# Tuning a nanobody against an LprI-like domain

Target, a lysozyme inhibitor LprI-like N-terminal domain-containing protein: MHHQPWIFGLAVTLLLGVGGGSSAARAAPLDCSHIELSEQVDRCAQQDKERADNALNQSYQALLERVHNLYPRSLLQEQEYLGKLKNAQRAWIKYRDSTCVLEAFEVAPGKPAHVTLINRCVTRLSNERSRYLEQLLPQ

Starting binder, a 116-residue nanobody: EVQLVESGGGLVQAGGSLGLSCSASGLTYLALLSGWYRQAPGKQREFVARILGSGGTKYADTVKGRFTISRDNAKNTVYLQMNSLKPEDTAVYYCSSLERYAIDYWGQGTLVTVSS

The two are predicted to dock like this:
Amino acid sequence: MHHQPWIFGLAVTLLLGVGGGSSAARAAPLDCSHIELSEQVDRCAQQDKERADNALNQSYQALLERVHNLYPRSLLQEQEYLGKLKNAQRAWIKYRDSTCVLEAFEVAPGKPAHVTLINRCVTRLSNERSRYLEQLLPQ
Amino acid sequence: EVQLVESGGGLVQAGGSLGLSCSASGLTYLALLSGWYRQAPGKQREFVARILGSGGTKYADTVKGRFTISRDNAKNTVYLQMNSLKPEDTAVYYCSSLERYAIDYWGQGTLVTVSS
Repeated sequence: MHHQPWIFGLAVTLLLGVGGGSSAARAAPLDCSHIELSEQVDRCAQQDKERADNALNQSYQALLERVHNLYPRSLLQEQEYLGKLKNAQRAWIKYRDSTCVLEAFEVAPGKPAHVTLINRCVTRLSNERSRYLEQLLPQ
Repeated sequence: EVQLVESGGGLVQAGGSLGLSCSASGLTYLALLSGWYRQAPGKQREFVARILGSGGTKYADTVKGRFTISRDNAKNTVYLQMNSLKPEDTAVYYCSSLERYAIDYWGQGTLVTVSS
């Protein structure tokens, strides 16, 4: 779609007014330790979900490496473990997504709060899964 | 969605060499594990080789020392170099990819025929 480049024409935008919303100048980074607006709550929940998803991916990838290193001369054992791991992860993803839809049930799907409930649930369950995967096999 | 496309199959004489490639496309493709499988007529699909994102490899005993799997992450492409080919290597070769969501993607297959 259209990605309009925003013109950042002002080096200094200190204004006399109190709540003056700056135009398309450089937006300050989102600070999730100092939330002031409701839309920042929603953006922070999305960032948390993205971080949890990345951590889960890293834990899963690290586990694939441990499987490789644990069974260096047994292709059959490696393949069997990988097969079971894949099936378990696929089932867990289905569980996570269905559970998070259930947790957001009472908020209409078109509302920002619905998405935030999903993102918080996905964050929680994904972090739990990451910890579980990290405990599998010797490190 | 991810699409895998194999290429490089064909007819080759025993003792010859052939290079297969598997190109992946998709908006957010990230392969944690890539592999090659093959299926000869009337037989079950069998494992040939795999490569981890870190570069660790494994091979079926029947191809070890003759086949080499490699990958180019910048091109999202996985390769299978097949040397010292034998008639029993004749098969349809499939590439596969395992994504972070435990989803398997498979290519359409490319036929390799090794004549005696």

The site is mostly helical. The target offers hydrophobic surface at Y60, L64, L75, L82 and I93, acids at D53, E65 and E78, and bases at K86 and R90, with H68 lying just before a loop that holds Y71 and P72. The nanobody meets it with all three CDR loops and framework residue F47. Numbering runs sequentially along each chain and follows no antibody scheme.

Every structure and effect here comes from comparing computer predictions, and none is measured. Each variant carries one or more replacements in the binder and is compared with the reference, the best design so far, beginning with the starting nanobody.

## L32→F + G56→A

In CDR1, L32 rests against the target's Y60 and L64. In CDR2, G56 only grazes the target's H68. Is this variant predicted to be a stronger binder?

Result: Yes, it is predicted to be stronger, and it becomes the reference. F32 keeps the leucine's contacts and extends to the target's N57 and Q61, while A56 settles against H68. The binder's S54 adds a backbone hydrogen bond to target E65, and its F47 loses touch with target Q79. A broader ring and an added methyl probably cover the helix more fully, though their shares cannot be separated.

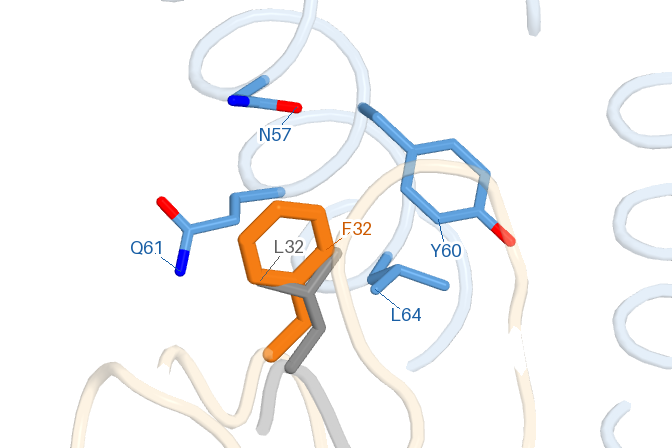
L32→F beside target N57, Y60, Q61 and L64, with the old side chain gray, the new one orange and target residues blue. In every panel, a dashed line is a polar contact in that particular model; the text follows the consensus of the predictions, so the two can differ.

## A56→H + D104→Y

A56 touches the target's H68, and D104 in CDR3 forms salt bridges with the target's K86 and R90. How are these replacements predicted to alter the interaction?

Result: The modelled interaction is greatly diminished, and the reference stays. No reliable binding arrangement emerges, so there are no new contacts to read. Histidine may crowd a spot that suits a methyl, and tyrosine lacks the charge that pairs with the target's bases.

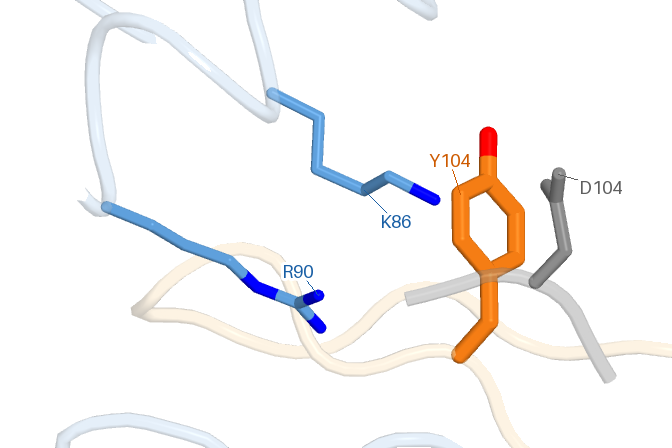
D104→Y with target K86 and R90.

## L52→A + A102→G

L52 in CDR2 lies against the target's L64, E65 and H68. A102 in CDR3 contacts the target's Y60 and Q89, and its backbone hydrogen-bonds to R90. Is this pair expected to gain affinity?

Result: No, predicted affinity falls sharply, and neither replacement is kept. The binder cannot be placed with confidence. Both changes remove nonpolar surface, and glycine also makes a loop more flexible, so either could be responsible.

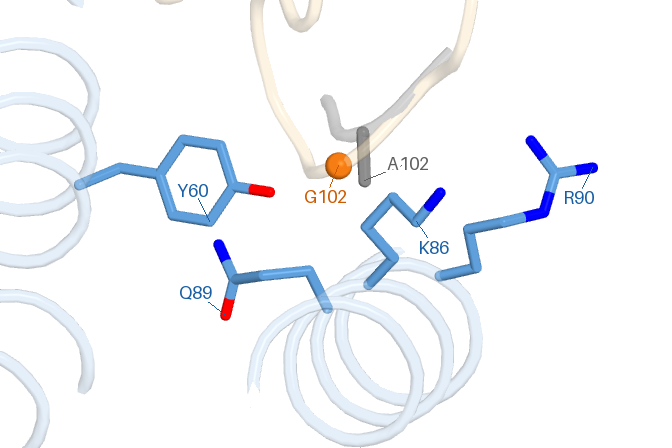
A102→G with target Y60, K86, Q89 and R90.

## L52→N + G53→Y

L52 covers the target's L64, E65 and H68, while its CDR2 neighbor G53 just brushes E65. Does this pair hurt predicted binding?

Result: Yes, it hurts predicted binding severely, and the reference is unchanged. The position of the binder becomes uncertain. Asparagine is close to leucine in size but polar, which may suit this patch poorly, and a tyrosine may not fit where glycine approaches the helix.

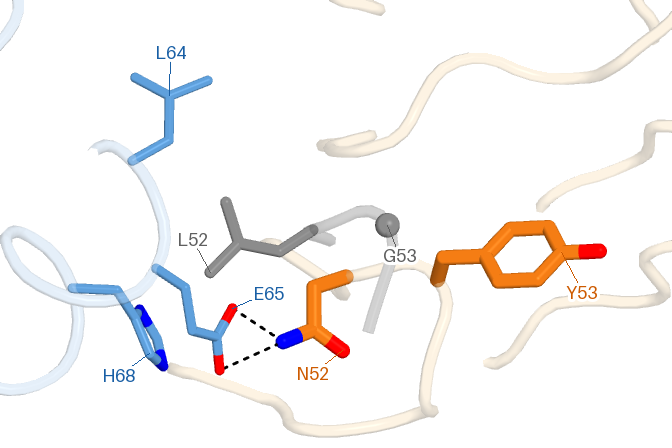
L52→N + G53→Y with target L64, E65 and H68.

## S54→I + Y101→L

S54 in CDR2 hydrogen-bonds to the target's E65 through both side chain and backbone. Y101 in CDR3 hydrogen-bonds to the target's D53 and leans on D53 and I93. Which is predicted to bind more strongly, variant or reference?

Result: The reference is predicted to bind more strongly and stays. I54 touches target E65 without hydrogen bonding. L101 retains target I93 and makes a backbone hydrogen bond to N57, but loses D53. Each replacement removes a hydroxyl facing a carboxylate, a likely cost that small gains at the binder's F47 and K58 do not repay.

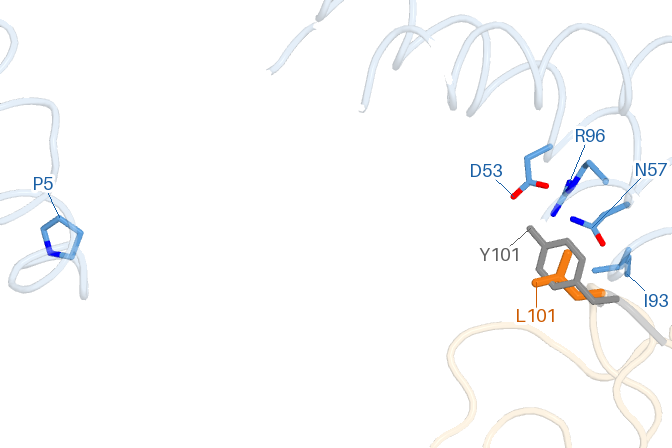
Y101→L with target residues including D53, N57, I93 and R96.

## R50→E + L52→R

In CDR2, R50 forms a salt bridge with the target's E78, and L52 sits on the target's L64, E65 and H68. Is this variant predicted to be a stronger binder?

Result: No, it is predicted to be far weaker and is set aside. No dependable complex is found. E50 would bring a negative charge toward target E78, and R52 would put a long, charged side chain on a patch that accommodates leucine. Either could disrupt the fit.

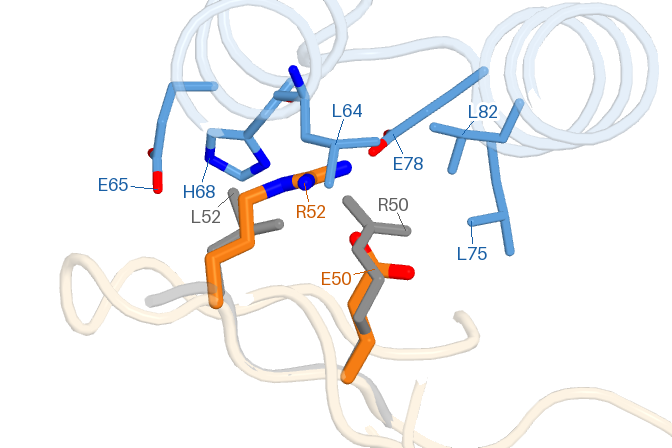
R50→E + L52→R overlaid on the reference's pose, with target L64, E65, H68, L75, E78 and L82.

## R100→Y

R100 in CDR3 lies along the target's N57; in the starting design it also forms a salt bridge with target D53. How is this replacement predicted to alter the interaction?

Result: The modelled interaction is greatly diminished, so R100 stays. The binder no longer has a well-defined placement, and here a single replacement is responsible. Arginine's modest contact in the reference does not explain so large a drop. A rigid ring may fit badly where a flexible, positive side chain can approach target D53.

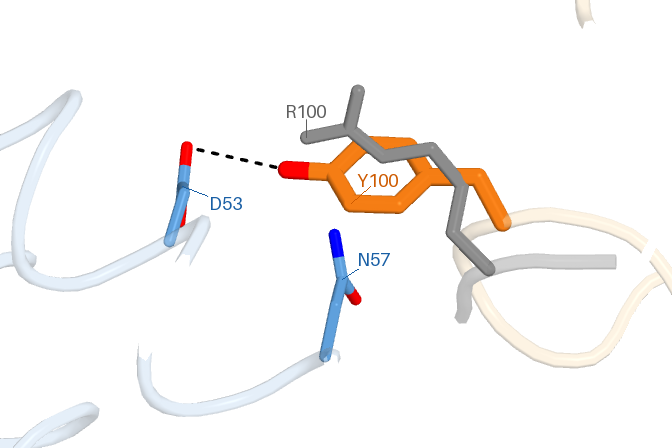
R100→Y with target D53 and N57.

## L30→P + K58→R

L30 in CDR1 has no lasting contact with the target. K58 in CDR2 runs along the target's H68, L75 and E78, forms a salt bridge with E78 and hydrogen-bonds to the backbone of Y71. Is this pair expected to gain affinity?

Result: Yes, predicted affinity improves, and this variant becomes the reference. R58 keeps the salt bridge and the packing, and now touches target P72. In place of the bond to Y71, it hydrogen-bonds to the target's H68 side chain and the backbones of H68 and P72. The binder's F47 regains target Q79.

Arginine's broad guanidinium group may suit the exposed carbonyls where the helix ends. P30 makes no steady contact but could stiffen CDR1, so the credit belongs to the pair.

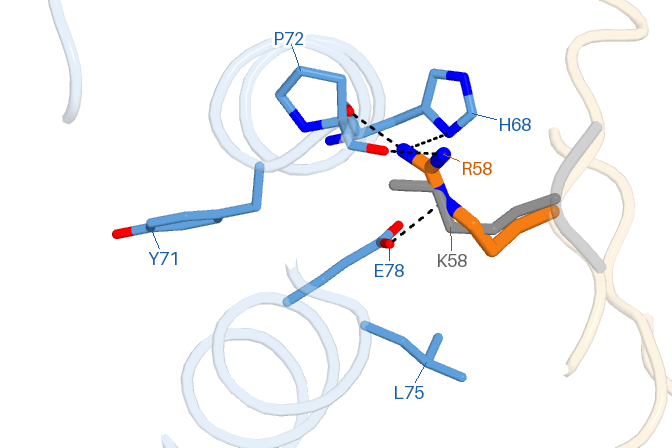
K58→R with target H68, Y71, P72, L75 and E78.

## R100→S + D104→Y

R100 contacts the target's N57, and D104 pairs with the target's K86 and R90. Do these CDR3 replacements hurt predicted binding?

Result: Yes, they hurt predicted binding, and the reference stays. S100 scarcely reaches the target's N57 and Y60, and Y104 touches K86 without the salt bridges. The binder's Y101 picks up target L56, Y60 and R96, but its L98 loses target L64 and K86.

Lost charge pairing is a plausible cause. The drop is milder than with R100→Y or A56→H + D104→Y, hinting that bulk at binder positions 100 and 56 matters in those variants, although the reference has since changed.

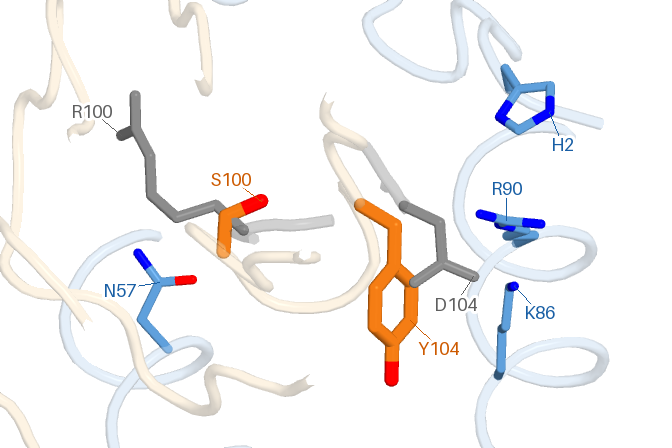
R100→S + D104→Y with target residues including N57, K86 and R90.

## Y29→E + S54→G

Y29 in CDR1 touches the target's N57, and S54 hydrogen-bonds to the target's E65 through side chain and backbone. Which is predicted to bind more strongly, variant or reference?

Result: Neither; they look equivalent in the prediction, so the reference is retained. E29 has no steady contact, G54 keeps the backbone bond to target E65, and the binder's R100 gains a hydrogen bond to target N54. The Y29 ring and S54 hydroxyl seem dispensable. In S54→I + Y101→L, the cost may therefore lie in the lost backbone bond or the lost tyrosine.

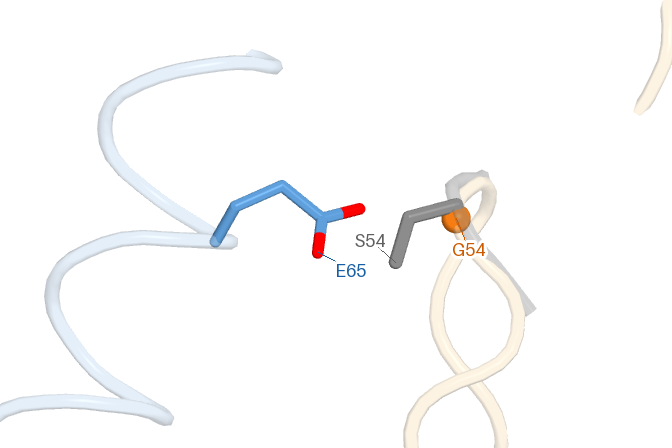
S54→G with target E65.

## L98→W + Y101→W

In CDR3, L98 contacts the target's L64 and K86, while Y101 hydrogen-bonds to the target's D53 and lies against D53 and I93. Is this variant predicted to be a stronger binder?

Result: No, it is predicted to be weaker and is not kept. W98 reaches further, adding the target's Y60 and L82 and a hydrogen bond to Y60. However, W101 holds only target I93, and the binder's D104 loses its salt bridge with target R90. The extra aromatic surface apparently fails to offset these polar losses.

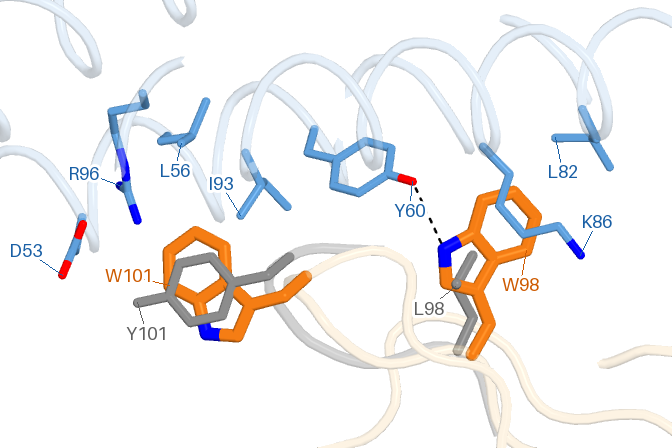
L98→W + Y101→W with target D53, L56, Y60, L82, K86, I93 and R96.

## S54→P + R58→H

S54 hydrogen-bonds to the target's E65. R58 hydrogen-bonds to the target's H68 and P72, rests on L75 and forms a salt bridge with E78. How are these replacements predicted to alter the interaction?

Result: The modelled interaction is greatly diminished, and the reference stays. The prediction settles on no trustworthy pose. Proline has no backbone NH to donate and may distort CDR2, while histidine is shorter than arginine and mostly uncharged. Their effects cannot be told apart here.

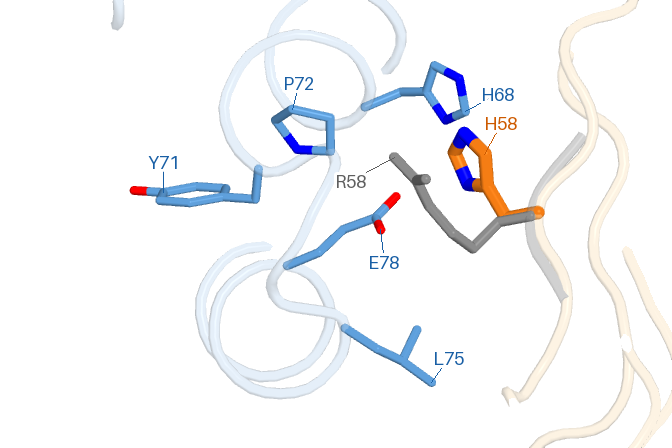
R58→H overlaid on the reference's pose, with target H68, Y71, P72, L75 and E78.

## R50→K + R58→A

Both arginines form salt bridges with the target's E78, and R58 also engages the target's H68, P72 and L75. Is this pair expected to gain affinity?

Result: No, predicted affinity is about unchanged, and the reference is retained. K50 preserves the salt bridge, while A58 only skims target H68. The binder's A56 loses H68 too, and its R100 gains a hydrogen bond to target N54.

The contacts do not explain why giving up so much costs so little. A positive charge at binder position 50 may be enough for target E78. R58 is not essential in this setting, which shifts suspicion toward the proline in S54→P + R58→H.

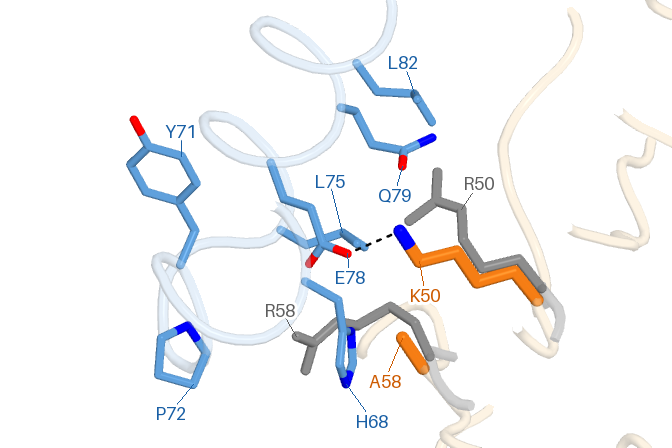
R50→K + R58→A with target H68, Y71, P72, L75, E78, Q79 and L82.

## L33→I

L33 in CDR1 makes no consistent contact with the target. Does this replacement hurt predicted binding?

Result: No, it helps predicted binding, and the variant becomes the reference. I33 now meets target L64. The binder also gains hydrogen bonds from the G53 backbone to target E65, from R100 to target N54 and from the Y101 backbone to target R90. Its A102 and D104 lose their hydrogen bond and salt bridge, respectively, with R90.

This replacement is tested alone, so the gain is its own. Isoleucine branches closer to the backbone, which may fill the space beside target L64 better and slightly reseat the loops.

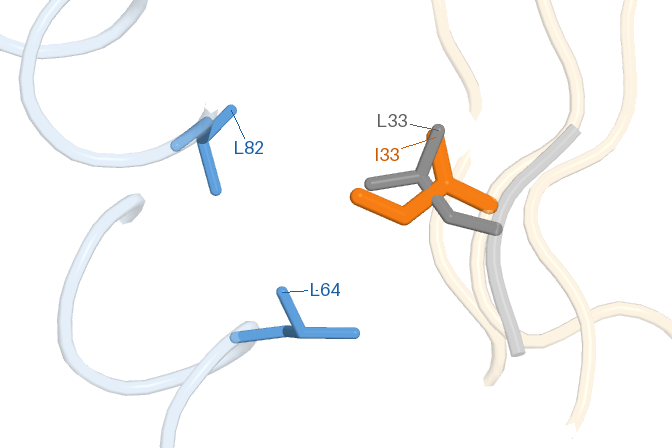
L33→I with target L64 and L82.

## R50→N + Y101→V

R50 pairs with the target's E78. Y101 hydrogen-bonds to the target's D53, lies against D53, N57 and I93, and makes backbone hydrogen bonds to N57 and R90. Which is predicted to bind more strongly, variant or reference?

Result: The reference is predicted to bind far more strongly and stays. N50 makes only a glancing contact with target Q79, as does V101 with target I93. The binder's R100 loses target N54 and its A102 loses packing against target K86 and R90, despite regaining a backbone bond to R90. Binder I33 adds target L82. Releasing both target acids, E78 and D53, probably loosens opposite ends of the interface.

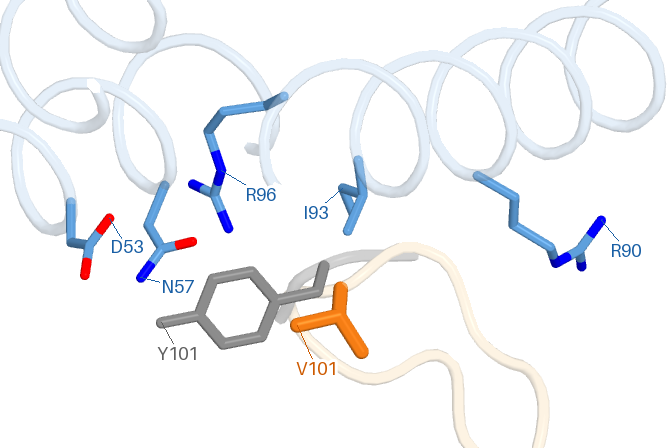
Y101→V with target D53, N57, R90, I93 and R96.

## What this target wants from a binder

The best design carries L30→P + L32→F + L33→I + G56→A + K58→R. It has a confidently modelled interface and is predicted to bind far better than the starting nanobody.

Its sequence: EVQLVESGGGLVQAGGSLGLSCSASGLTYPAFISGWYRQAPGKQREFVARILGSGATRYADTVKGRFTISRDNAKNTVYLQMNSLKPEDTAVYYCSSLERYAIDYWGQGTLVTVSS

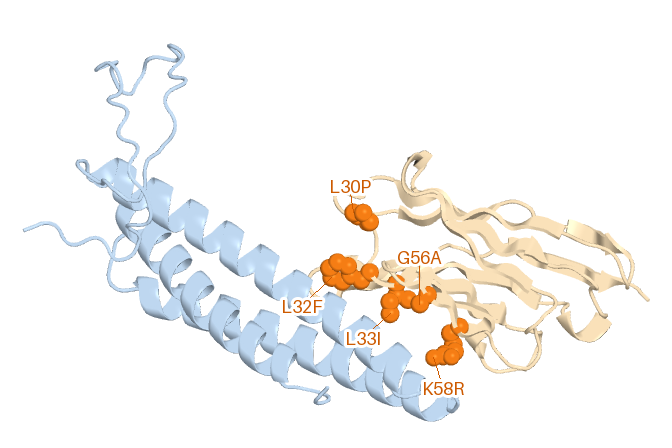
The whole final complex, with the target pale blue, the binder pale orange and side chains that differ from the start as orange spheres.

The predictions favor close-fitting hydrophobic side chains over the target's Y60, L64 and H68: the binder's F32, I33, L52, A56, L98 and A102. Only I33 is shown to help on its own, and the evidence for the rest comes from pairs.

Around that patch, they favor partners for the target's charges. These are arginine or lysine at binder position 50 for E78, R100 and the Y101 hydroxyl for D53, and D104 for K86. Serine or glycine at binder position 54 keeps a backbone bond to target E65. R58 fits the end of the target's helix well, but alanine is tolerated there alongside K50.

The predictions disfavor tyrosine at binder position 100. Every variant that replaces L52, Y101 or D104, or removes the positive charge at 50, also fares worse, as do those with Y53, I54, P54, H56, H58 or G102. These all come in pairs, so they are cautions about combinations more than verdicts on single residues.